The target is the bacterial large ribosomal subunit protein uL29: MKAEDIKGKTADELKKMLVDLKQQQMTLRFQKAGGQLSNTAQIRGLRRDIARIQTVLEQQKGGPTAAKAKSPKSAKKTKAA

We start from this antibody Fv: VH: QVQLQQSGPELVRPGASVKMSCKASGYSLTTYPIHWVKQRPGQALEWIGMIWPQSGVITLNQKFRGKATLNVDKSSNTAYMQLSSLTSEDSAVYYCARLLRATSYWGQGTTLTVSS VL: DIQMTQSPASLSASVGETVTITCRASENIGKYLTWYQQKQGKSPQLLVYNADILDEGVPSRFSGSGSGTQFSLKINSLQPEDFGGYFCQHHYGASVTFGGGTKLEVK

This is the structural model for those sequences.
Amino acid sequence: MKAEDIKGKTADELKKMLVDLKQQQMTLRFQKAGGQLSNTAQIRGLRRDIARIQTVLEQQKGGPTAAKAKSPKSAKKTKAA
Amino acid sequence: QVQLQQSGPELVRPGASVKMSCKASGYSLTTYPIHWVKQRPGQALEWIGMIWPQSGVITLNQKFRGKATLNVDKSSNTAYMQLSSLTSEDSAVYYCARLLRATSYWGQGTTLTVSS
Amino acid sequence: DIQMTQSPASLSASVGETVTITCRASENIGKYLTWYQQKQGKSPQLLVYNADILDEGVPSRFSGSGSGTQFSLKINSLQPEDFGGYFCQHHYGASVTFGGGTKLEVK
């Protein structure tokens, strides 16, 4: 997963991506336990991607400026009526 | 924006094979598995299987072993499914989909008609 | 494989009624269950994920509940646009199974 896949995403979009990546981890673990051809590189990649997204989410929560308008993120915010 | 664009309707004779496509846009196909789903008119959805595009690893529903073959062309960001030895029971709408826990994206479906 | 048993297969109701559709998994799947709506001739639309979380833009008259092996989709105060097909799906393990579906028809 590249930085551009994370760029411009809201916190809610990133949380949904985390849920989906963790579900993919589970699926690959079941396939590996079932004796399928190894997806070992993909499992490692998923672990790295999960860690990246968690870091970005933590930065958005805790005060690092990465969650603020310093990067060119969508200025239009998700405002529910 | 994630989209899955499927190939157009197919009219084929019994005993033939057909290959249908599913082009992904808005993301790299290699990131997530692609699922294929069958739906006969007025009937339930049947999971055919999935392919992990990066590794080529396939999981098929046992009902479709020998019937369906799944492939991916990474350079064109397109998934393919081939159905062989067609009968009237294969007449259905076929969906490609990215089926995840918190999100799902479905193609518009490809209608296959098998008639003599 | 994990089998999903959905009931009822069809359901007649009037606008304004409340209906409940159920799915049962043959094994404990936690909350790895999704509900879809499918209008005739259209692709399925996500309603509820993780058993009880409404997807963005889904009206609050829809609600999901359950975990483990028993799950429900409830539609309060049916609207004309709610008639159509509904089905569940699990995401547990290395395979996917759909429920048999429910046709919700106007009485």
């Amino acid at each position: 997963m590249k930085a551009e896949d994370i760029k411009g995403k809201t916190a809610d979009e990133l949380k949904k991506m985390l849920v989906d990546l963790k579900q993919q981890q589970m699926t690959l673990r079941f396939q590996k336990a079932g004796g399928q051809l190894s997806n070992t590189a993909q499992i490692r990649g998923l672990r790295r991607d999960i860690a990246r997204i968690q870091t970005v989410l933590e930065q958005q929560k805790g005060g690092p400026t990465a969650a603020k308008a310093k990067s060119p993120k969508s200025a239009k915010k998700t405002k529910a009526a | 924006q994630v989209q899955l664009q499927q190939s157009g309707p197919e009219l084929v004779r019994p005993g033939a094979s057909v290959k249908m496509s599913c082009k992904a846009s808005g993301y790299s196909l290699t990131t997530y598995p692609i699922h294929w789903v069958k739906q006969r008119p007025g009937q339930a959805l049947e999971w055919i299987g999935m392919i992990w595009p990066q590794s080529g690893v396939i999981t098929l529903n046992q009902k479709f072993r020998g019937k369906a073959t799944l492939n991916v062309d990474k350079s064109s960001n397109t998934a393919y499914m081939q159905l062989s030895s067609l009968t009237s029971e294969d007449s259905a709408v076929y969906y490609c989909a990215r089926l995840l826990r918190a999100t799902s994206y479905w193609g518009q479906g490809t209608t296959l008609t098998v008639s003599s | 494989d994990i089998q999903m048993t959905q009931s009822p297969a069809s359901l007649s109701a009037s606008v304004g009624e409340t209906v409940t559709i159920t799915c049962r998994a043959s094994e404990n799947i936690g909350k790895y269950l999704t509900w879809y709506q499918q209008k005739q001739g259209k692709s399925p639309q996500l309603l509820v994920y993780n058993a009880d979380i409404l997807d963005e833009g889904v009206p609050s008259r829809f609600s999901g509940s359950g975990s483990g092996t028993q799950f429900s989709l409830k539609i309060n105060s049916l609207q004309p646009e709610d008639f159509g097909g509904y089905f569940c799906q699990h995401h547990y393990g290395a395979s996917v199974t759909f429920g048999g579906g429910t046709k919700l028809e106007v009485k």

The site runs along a target helix from Lys16 to Gln31, through a loop, and on to Gln42. The third heavy-chain binding loop, CDR-H3, gathers around Asp20, while H:Trp52 lies farther along the helix and light-chain tyrosines cover Met26 and Phe30. H: and L: mark the antibody's heavy and light chains, residues without a prefix are the target's, and numbering is sequential along each chain.

All the structures and changes in binding here come from a computational model that scores predicted interfaces, not from measurement. Each mutant is built on the best design so far, the reference, and its mutations are kept only if it proves superior.

## Mutant 1

We begin with H:T31P and H:A102S, and predicted affinity holds steady. Serine keeps alanine's contacts with Lys16, Val19 and Asp20 and adds hydrogen bonds to Lys16 and Asp20. Proline, like threonine, only grazes Gln24. The new bonds may just repay the cost of taking a hydroxyl out of water.

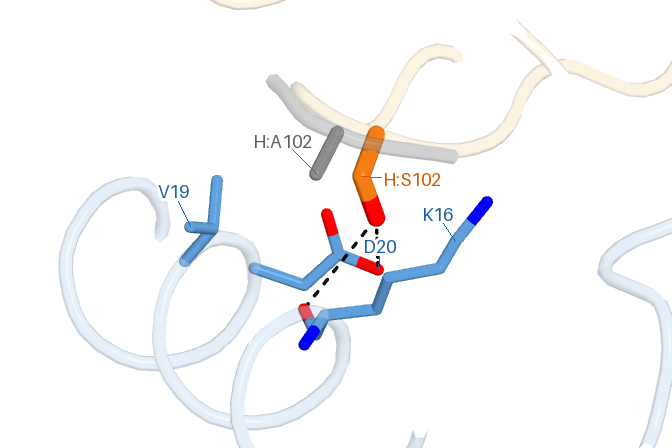
H:A102S beside Lys16, Val19 and Asp20, with the old side chain in gray, the new one in orange and target residues in blue. Here and below, any dashes link polar atoms that lie close in one sampled model; the text follows the consensus of the predictions, so the two can differ.

## Mutant 2

With H:V57T and L:D55Q, predicted affinity is essentially unchanged. Valine rests against Gln36, whereas the similarly shaped threonine only brushes that loop and Gln31. Glutamine trades the salt bridge to Lys16 for a hydrogen bond, suggesting that the charge is dispensable.

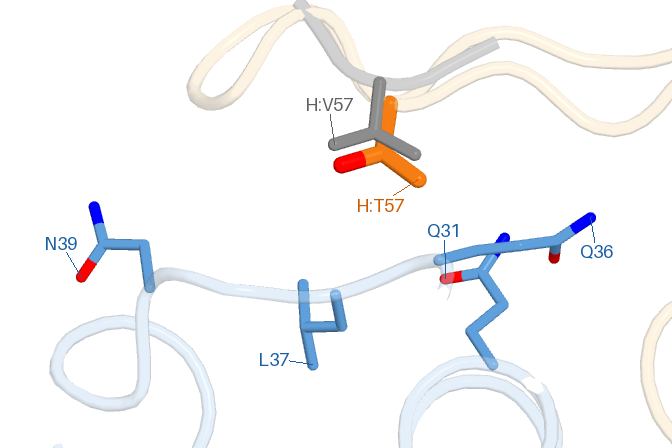
H:V57T with Gln31, Gln36, Leu37 and Asn39.

## Mutant 3

Next come H:W52S and H:T103K, and predicted affinity falls. In the reference, the tryptophan spans Gln24, Thr27, Leu28, Gln31 and Gln42, and the threonine hydrogen-bonds to Asp20. The mutant cannot be placed reliably, so we have to infer the cause. Serine is too small to cover that surface, and lysine may be too long for its spot despite a charge that complements Asp20.

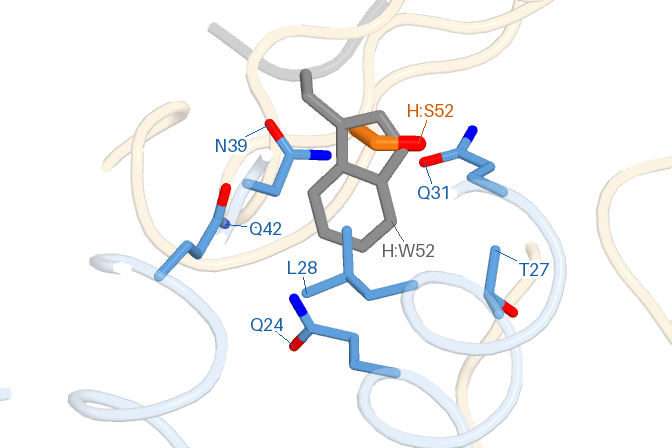
H:W52S laid onto the reference pose, with Gln24, Thr27, Leu28, Gln31, Asn39 and Gln42.

## Mutant 4

The pair L:D55Y and L:H91Q ties with the reference by the score. Glutamine stays against Gln23, as histidine does, and adds a backbone hydrogen bond. Tyrosine gives up the salt bridge to Lys16, but neighbouring L:Glu56 takes it over, which may cushion the change. L:Tyr49 also loses its packing against Lys16, as does H:Trp52 against Gln31.

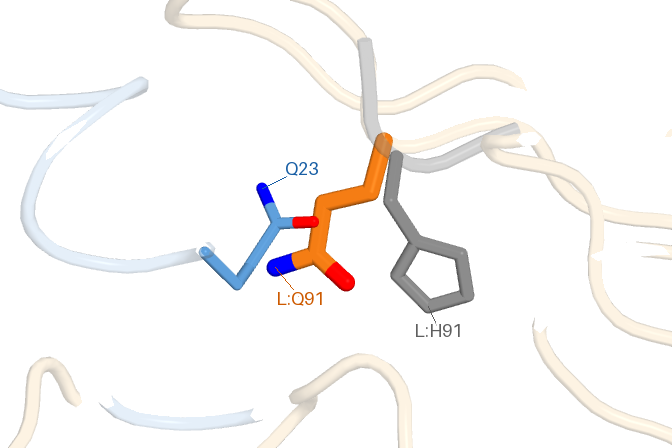
L:H91Q next to Gln23.

## Mutant 5

Predicted affinity decreases with H:T30N and H:L100R. H:Thr30 has no lasting contact with the target, while H:Leu100 sits against Asp20 and Gln24. A long, charged arginine could crowd that space, though without a trustworthy structure we cannot separate the two mutations.

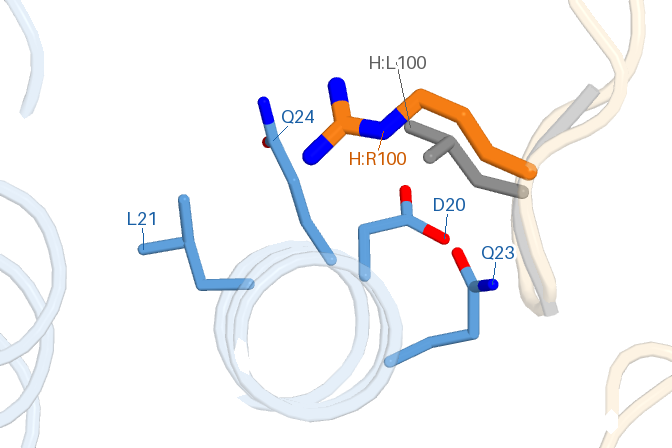
H:L100R among Asp20, Leu21, Gln23 and Gln24.

## Mutant 6

Now take two isoleucines, H:T103I and L:A94I. This mutant is inferior by the score, and its binding geometry is uncertain. The first mutation removes the hydroxyl that bonds to Asp20. The second puts a branched side chain where alanine just skims Thr27, Phe30 and Gln31. Either the missing bond or the extra bulk could be responsible.

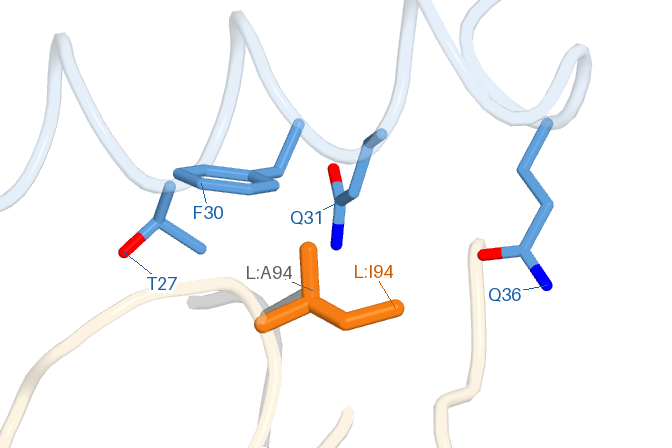
L:A94I with Thr27, Phe30, Gln31 and Gln36.

## Mutant 7

H:T59S and H:L100N leave predicted affinity about where it is. Serine preserves threonine's hydroxyl and its bond to Gln31. Asparagine keeps leucine's contact with Asp20 but lets go of Gln24, while H:Thr103 gains contact with Lys16. Apparently H:100 does not need a hydrophobic side chain.

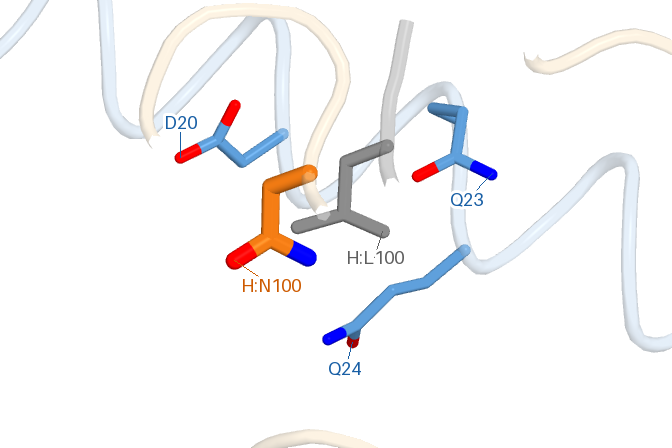
H:L100N beside Asp20, Gln23 and Gln24.

## Mutant 8

When we combine H:L99N with L:Y92I, predicted affinity falls. The original leucine hardly reaches Gln23, but the tyrosine lies against Met26 and Phe30, both good partners for an aromatic ring. No dependable complex emerges for the mutant. Isoleucine may cover that patch poorly, or asparagine may unsettle CDR-H3.

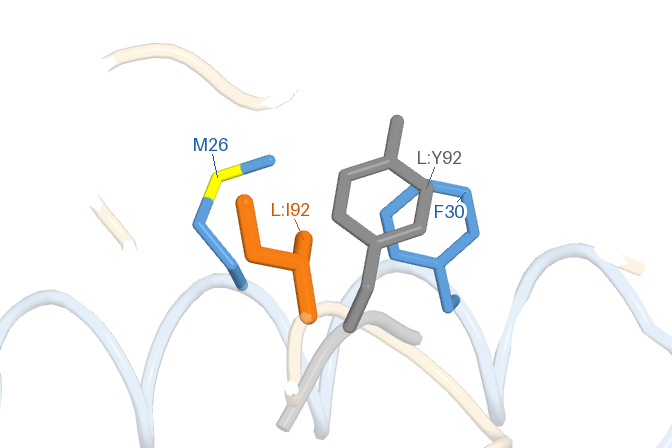
L:Y92I with Met26 and Phe30.

## Mutant 9

Here two neighbours change, H:A102H and H:T103K, and predicted affinity decreases. In the reference, alanine nestles against Lys16 and Val19, and both residues hydrogen-bond to Asp20, alanine through its backbone. The new contacts are unresolved, but two larger side chains could plausibly push the loop off the helix.

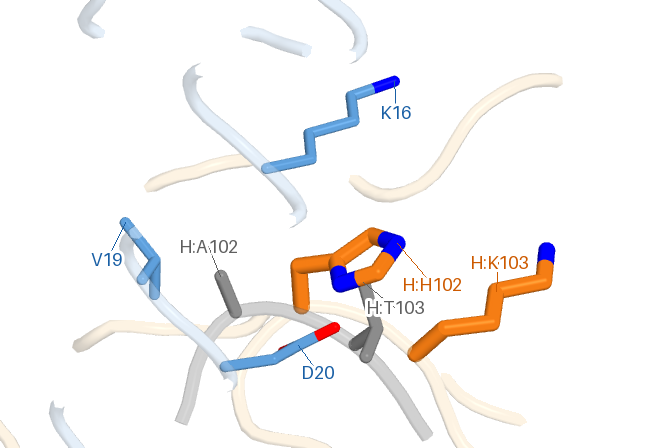
H:A102H and H:T103K with Lys16, Val19 and Asp20.

## Mutant 10

The mutant carrying H:Q54E and L:S95P is inferior by the score. Contacts do not explain this, since neither original residue steadily touches the target and the mutant has no reliable placement. An indirect effect of the added charge, or of proline's constrained backbone, is possible.

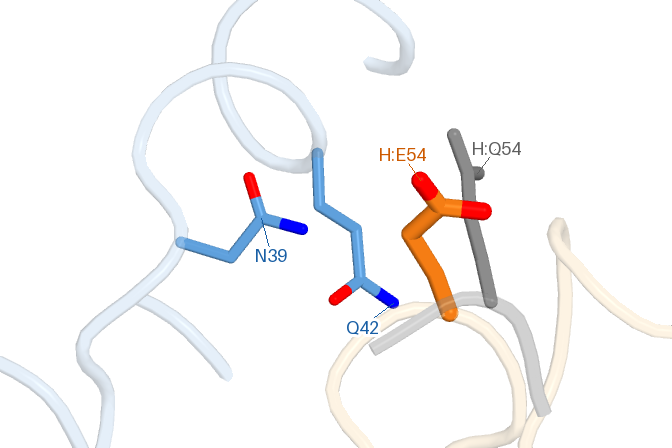
H:Q54E with Asn39 and Gln42.

## Mutant 11

With H:A102M and L:Y49W, predicted affinity decreases. Both original residues lean on Lys16, and the alanine also meets Val19. Both replacements are larger, so crowding at this end of the helix is a reasonable guess, although how the mutant sits remains unclear.

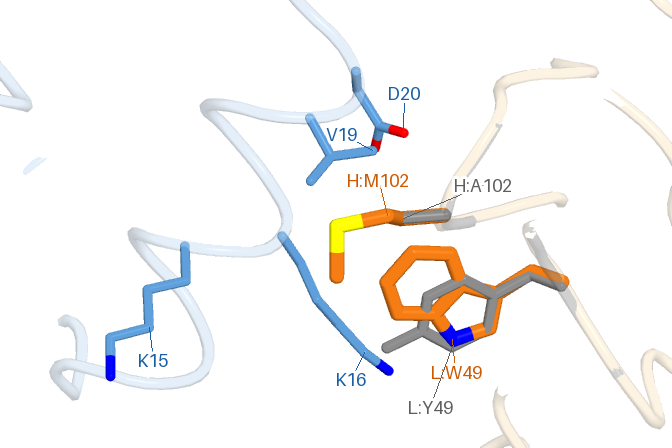
H:A102M and L:Y49W laid onto the reference pose, with Lys15, Lys16, Val19 and Asp20.

## Mutant 12

L:D55E and L:Y92F make no appreciable difference to predicted affinity. Glutamate maintains the salt bridge to Lys16, and phenylalanine covers Met26 and Phe30 as tyrosine does. Set beside the earlier isoleucine, this suggests that the ring matters at L:92 and the hydroxyl is optional.

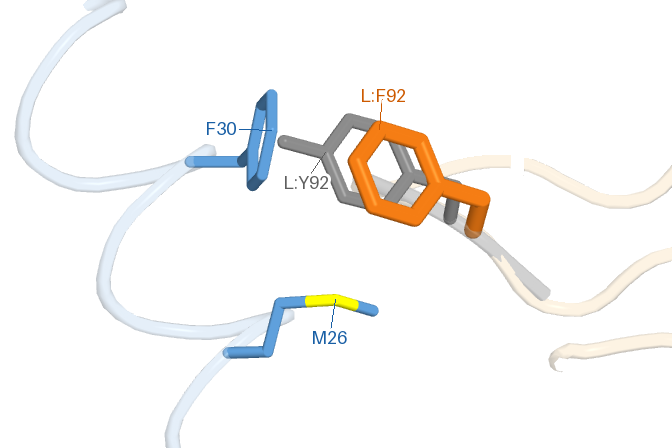
L:Y92F beside Met26 and Phe30.

## Mutant 13

For H:V57I together with H:T103L, predicted affinity falls. Isoleucine enlarges the side chain next to Gln36, and leucine cannot supply threonine's hydrogen bond to Asp20. We have no firm structure to inspect. Still, every mutant so far that removes the H:103 hydroxyl has fared worse, which casts suspicion on that loss.

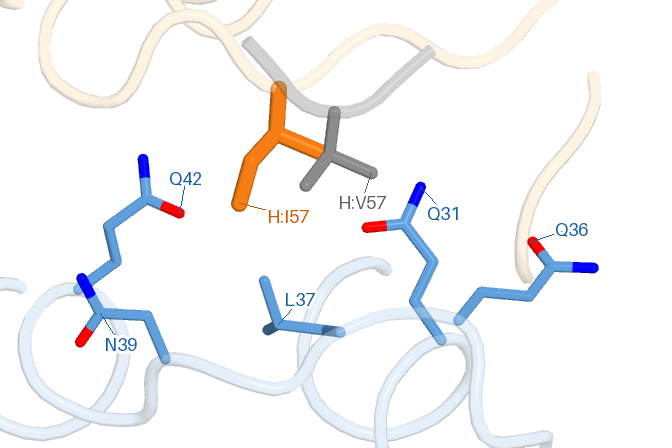
H:V57I with Gln31, Gln36, Leu37, Asn39 and Gln42.

## Mutant 14

Next are H:T31I and H:V57E, and predicted affinity rises. Where threonine only grazes Gln24, isoleucine rests against Asp5. Glutamate exchanges valine's contact with Gln36 for one with Leu37 and hydrogen-bonds to the backbone of Ser38. A loop can expose backbone amides, and a carboxylate with this reach is well suited to them.

Nearby, L:Ala94 settles against Gln31 and bonds to it through the backbone, while H:Trp52 loses its packing there and L:Gly93 loses its bond to Thr27. We cannot divide the credit between the mutations, and both go into the new reference.

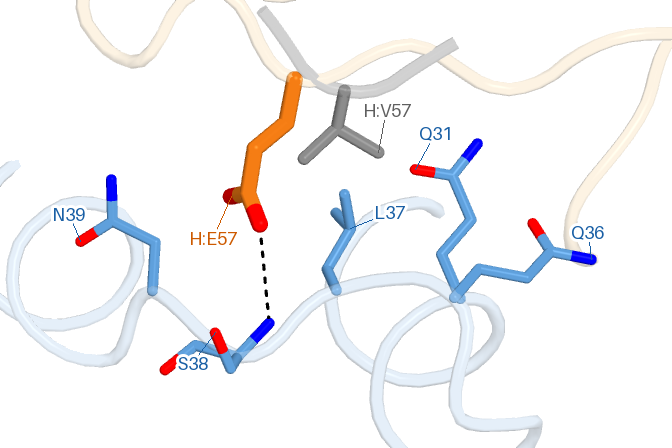
H:V57E with Gln31, Gln36, Leu37, Ser38 and Asn39.

## Mutant 15

On that background we add H:P33A and H:L100G, and predicted affinity increases. Proline simply rests against Gln24, whereas alanine makes a backbone hydrogen bond to it, plausibly using the amide hydrogen that proline lacks. Glycine surrenders leucine's packing against Asp20 and Gln24, keeping only a faint touch on Asp20.

Meanwhile H:Ser28 gains a backbone bond to Asp5, and H:Ile31 gains one to Gln24 along with contact with Met1. Trimming the two side chains may let CDR-H1 seat more closely. This mutant becomes the reference.

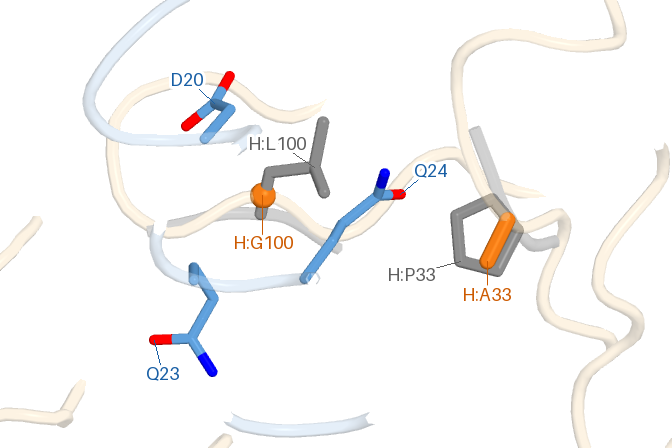
H:L100G and H:P33A with Asp20, Gln23 and Gln24.

## Mutant 16

H:R101Y with L:H91L is inferior by the score. Tyrosine keeps arginine's backbone bond to Asp20 and its contact with Gln23, but shifts from Val19 to Met26. Leucine still touches Gln23, without the backbone bond that histidine makes in the current reference.

Although L:Gly93 recovers its bond to Thr27, L:Tyr32 comes away from Met26, and L:Tyr92 from both Met26 and Phe30. Losing the light chain's hold on that hydrophobic patch is a likely cost.

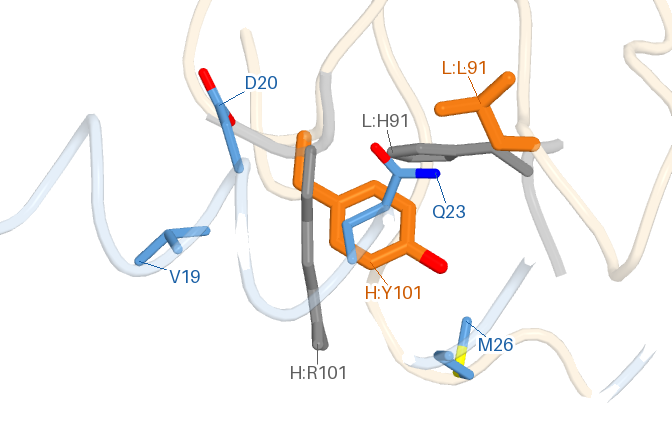
H:R101Y and L:H91L with Val19, Asp20, Gln23 and Met26.

## Mutant 17

Predicted affinity stays level with H:S55I and H:T103S. Isoleucine swaps a backbone bond to Gln42 for packing against Asn39, Ala41 and Gln42. Serine at H:103 loses threonine's packing against Lys16 and Asp20 but keeps the hydrogen bonds to Asp20, which supports the idea that the hydroxyl is the important part.

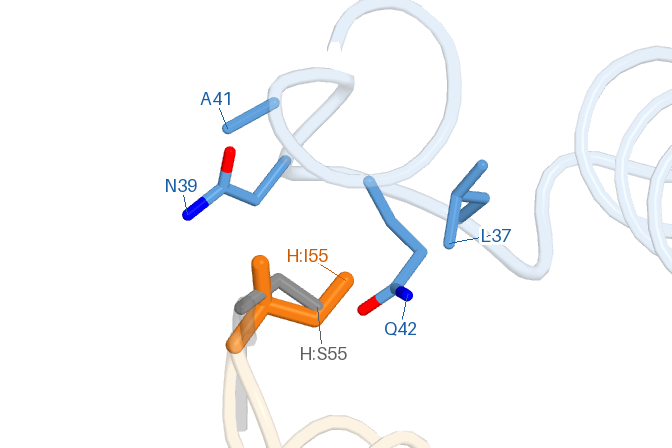
H:S55I among Leu37, Asn39, Ala41 and Gln42.

## Mutant 18

H:R101Y returns, now with L:D55E, and predicted affinity is about unchanged. This time tyrosine reproduces arginine's contacts with Val19, Asp20 and Gln23. Glutamate forms a salt bridge to Lys16, which the reference's aspartate scarcely reaches, while H:Ala102 loses contact with Val19 and H:Thr103 loses its backbone bond to Asp20. Since tyrosine is tolerated here, the decline in mutant 16 more likely reflects L:H91L or that particular pairing.

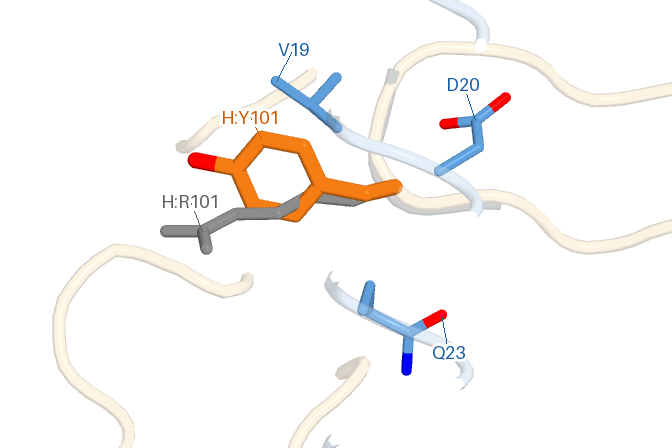
H:R101Y beside Val19, Asp20 and Gln23.

## What the target wants

The best design overall is mutant 15, carrying H:T31I, H:P33A, H:V57E and H:L100G: VH: QVQLQQSGPELVRPGASVKMSCKASGYSLTIYAIHWVKQRPGQALEWIGMIWPQSGEITLNQKFRGKATLNVDKSSNTAYMQLSSLTSEDSAVYYCARLGRATSYWGQGTTLTVSS VL: DIQMTQSPASLSASVGETVTITCRASENIGKYLTWYQQKQGKSPQLLVYNADILDEGVPSRFSGSGSGTQFSLKINSLQPEDFGGYFCQHHYGASVTFGGGTKLEVK

It is far superior to the starting design by the score, and its interface is predicted with moderate confidence.

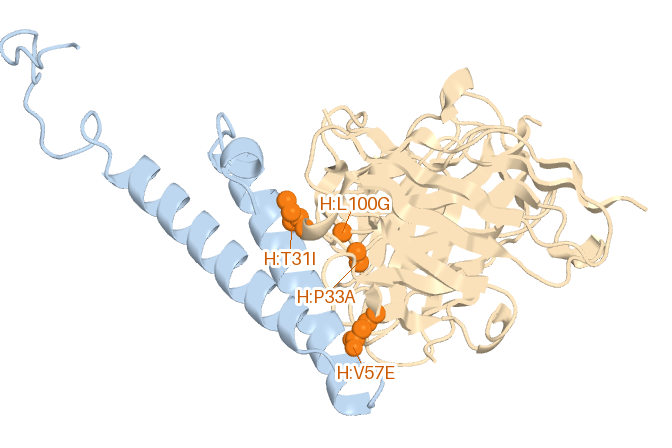
The whole final complex, with the target in pale blue, the binder in pale orange and the side chains that differ from the start as orange spheres.

Because the mutations come in pairs, our lessons about single positions are inferences. The predictions favor a compact CDR-H3 that offers Asp20 backbone hydrogen bonds from H:101 through H:103. That goes with a small residue at H:102, alanine or serine, and a hydroxyl at H:103, threonine or serine. Farther along the helix they favor aromatic rings, with tryptophan at H:52 spanning Gln24 to Gln31, and tyrosine or phenylalanine at L:92 over Met26 and Phe30. Histidine or glutamine at L:91 suits Gln23, and a hydroxyl at H:59 suits Gln31.

The predicted gains come from glutamate at H:57 reaching the loop around Ser38, paired with isoleucine at H:31 near the target's N-terminus, and from alanine at H:33 paired with glycine at H:100, which together appear to bring backbone groups to Gln24. A salt bridge from L:55 to Lys16 seems to matter little.

The predictions disfavor designs that put bulk at H:102 or arginine at H:100, remove the H:103 hydroxyl, or give up the rings at H:52 and L:92. In short, they favor small side chains where the antibody's backbone meets the helix, and broad aromatic ones where there is a surface to cover.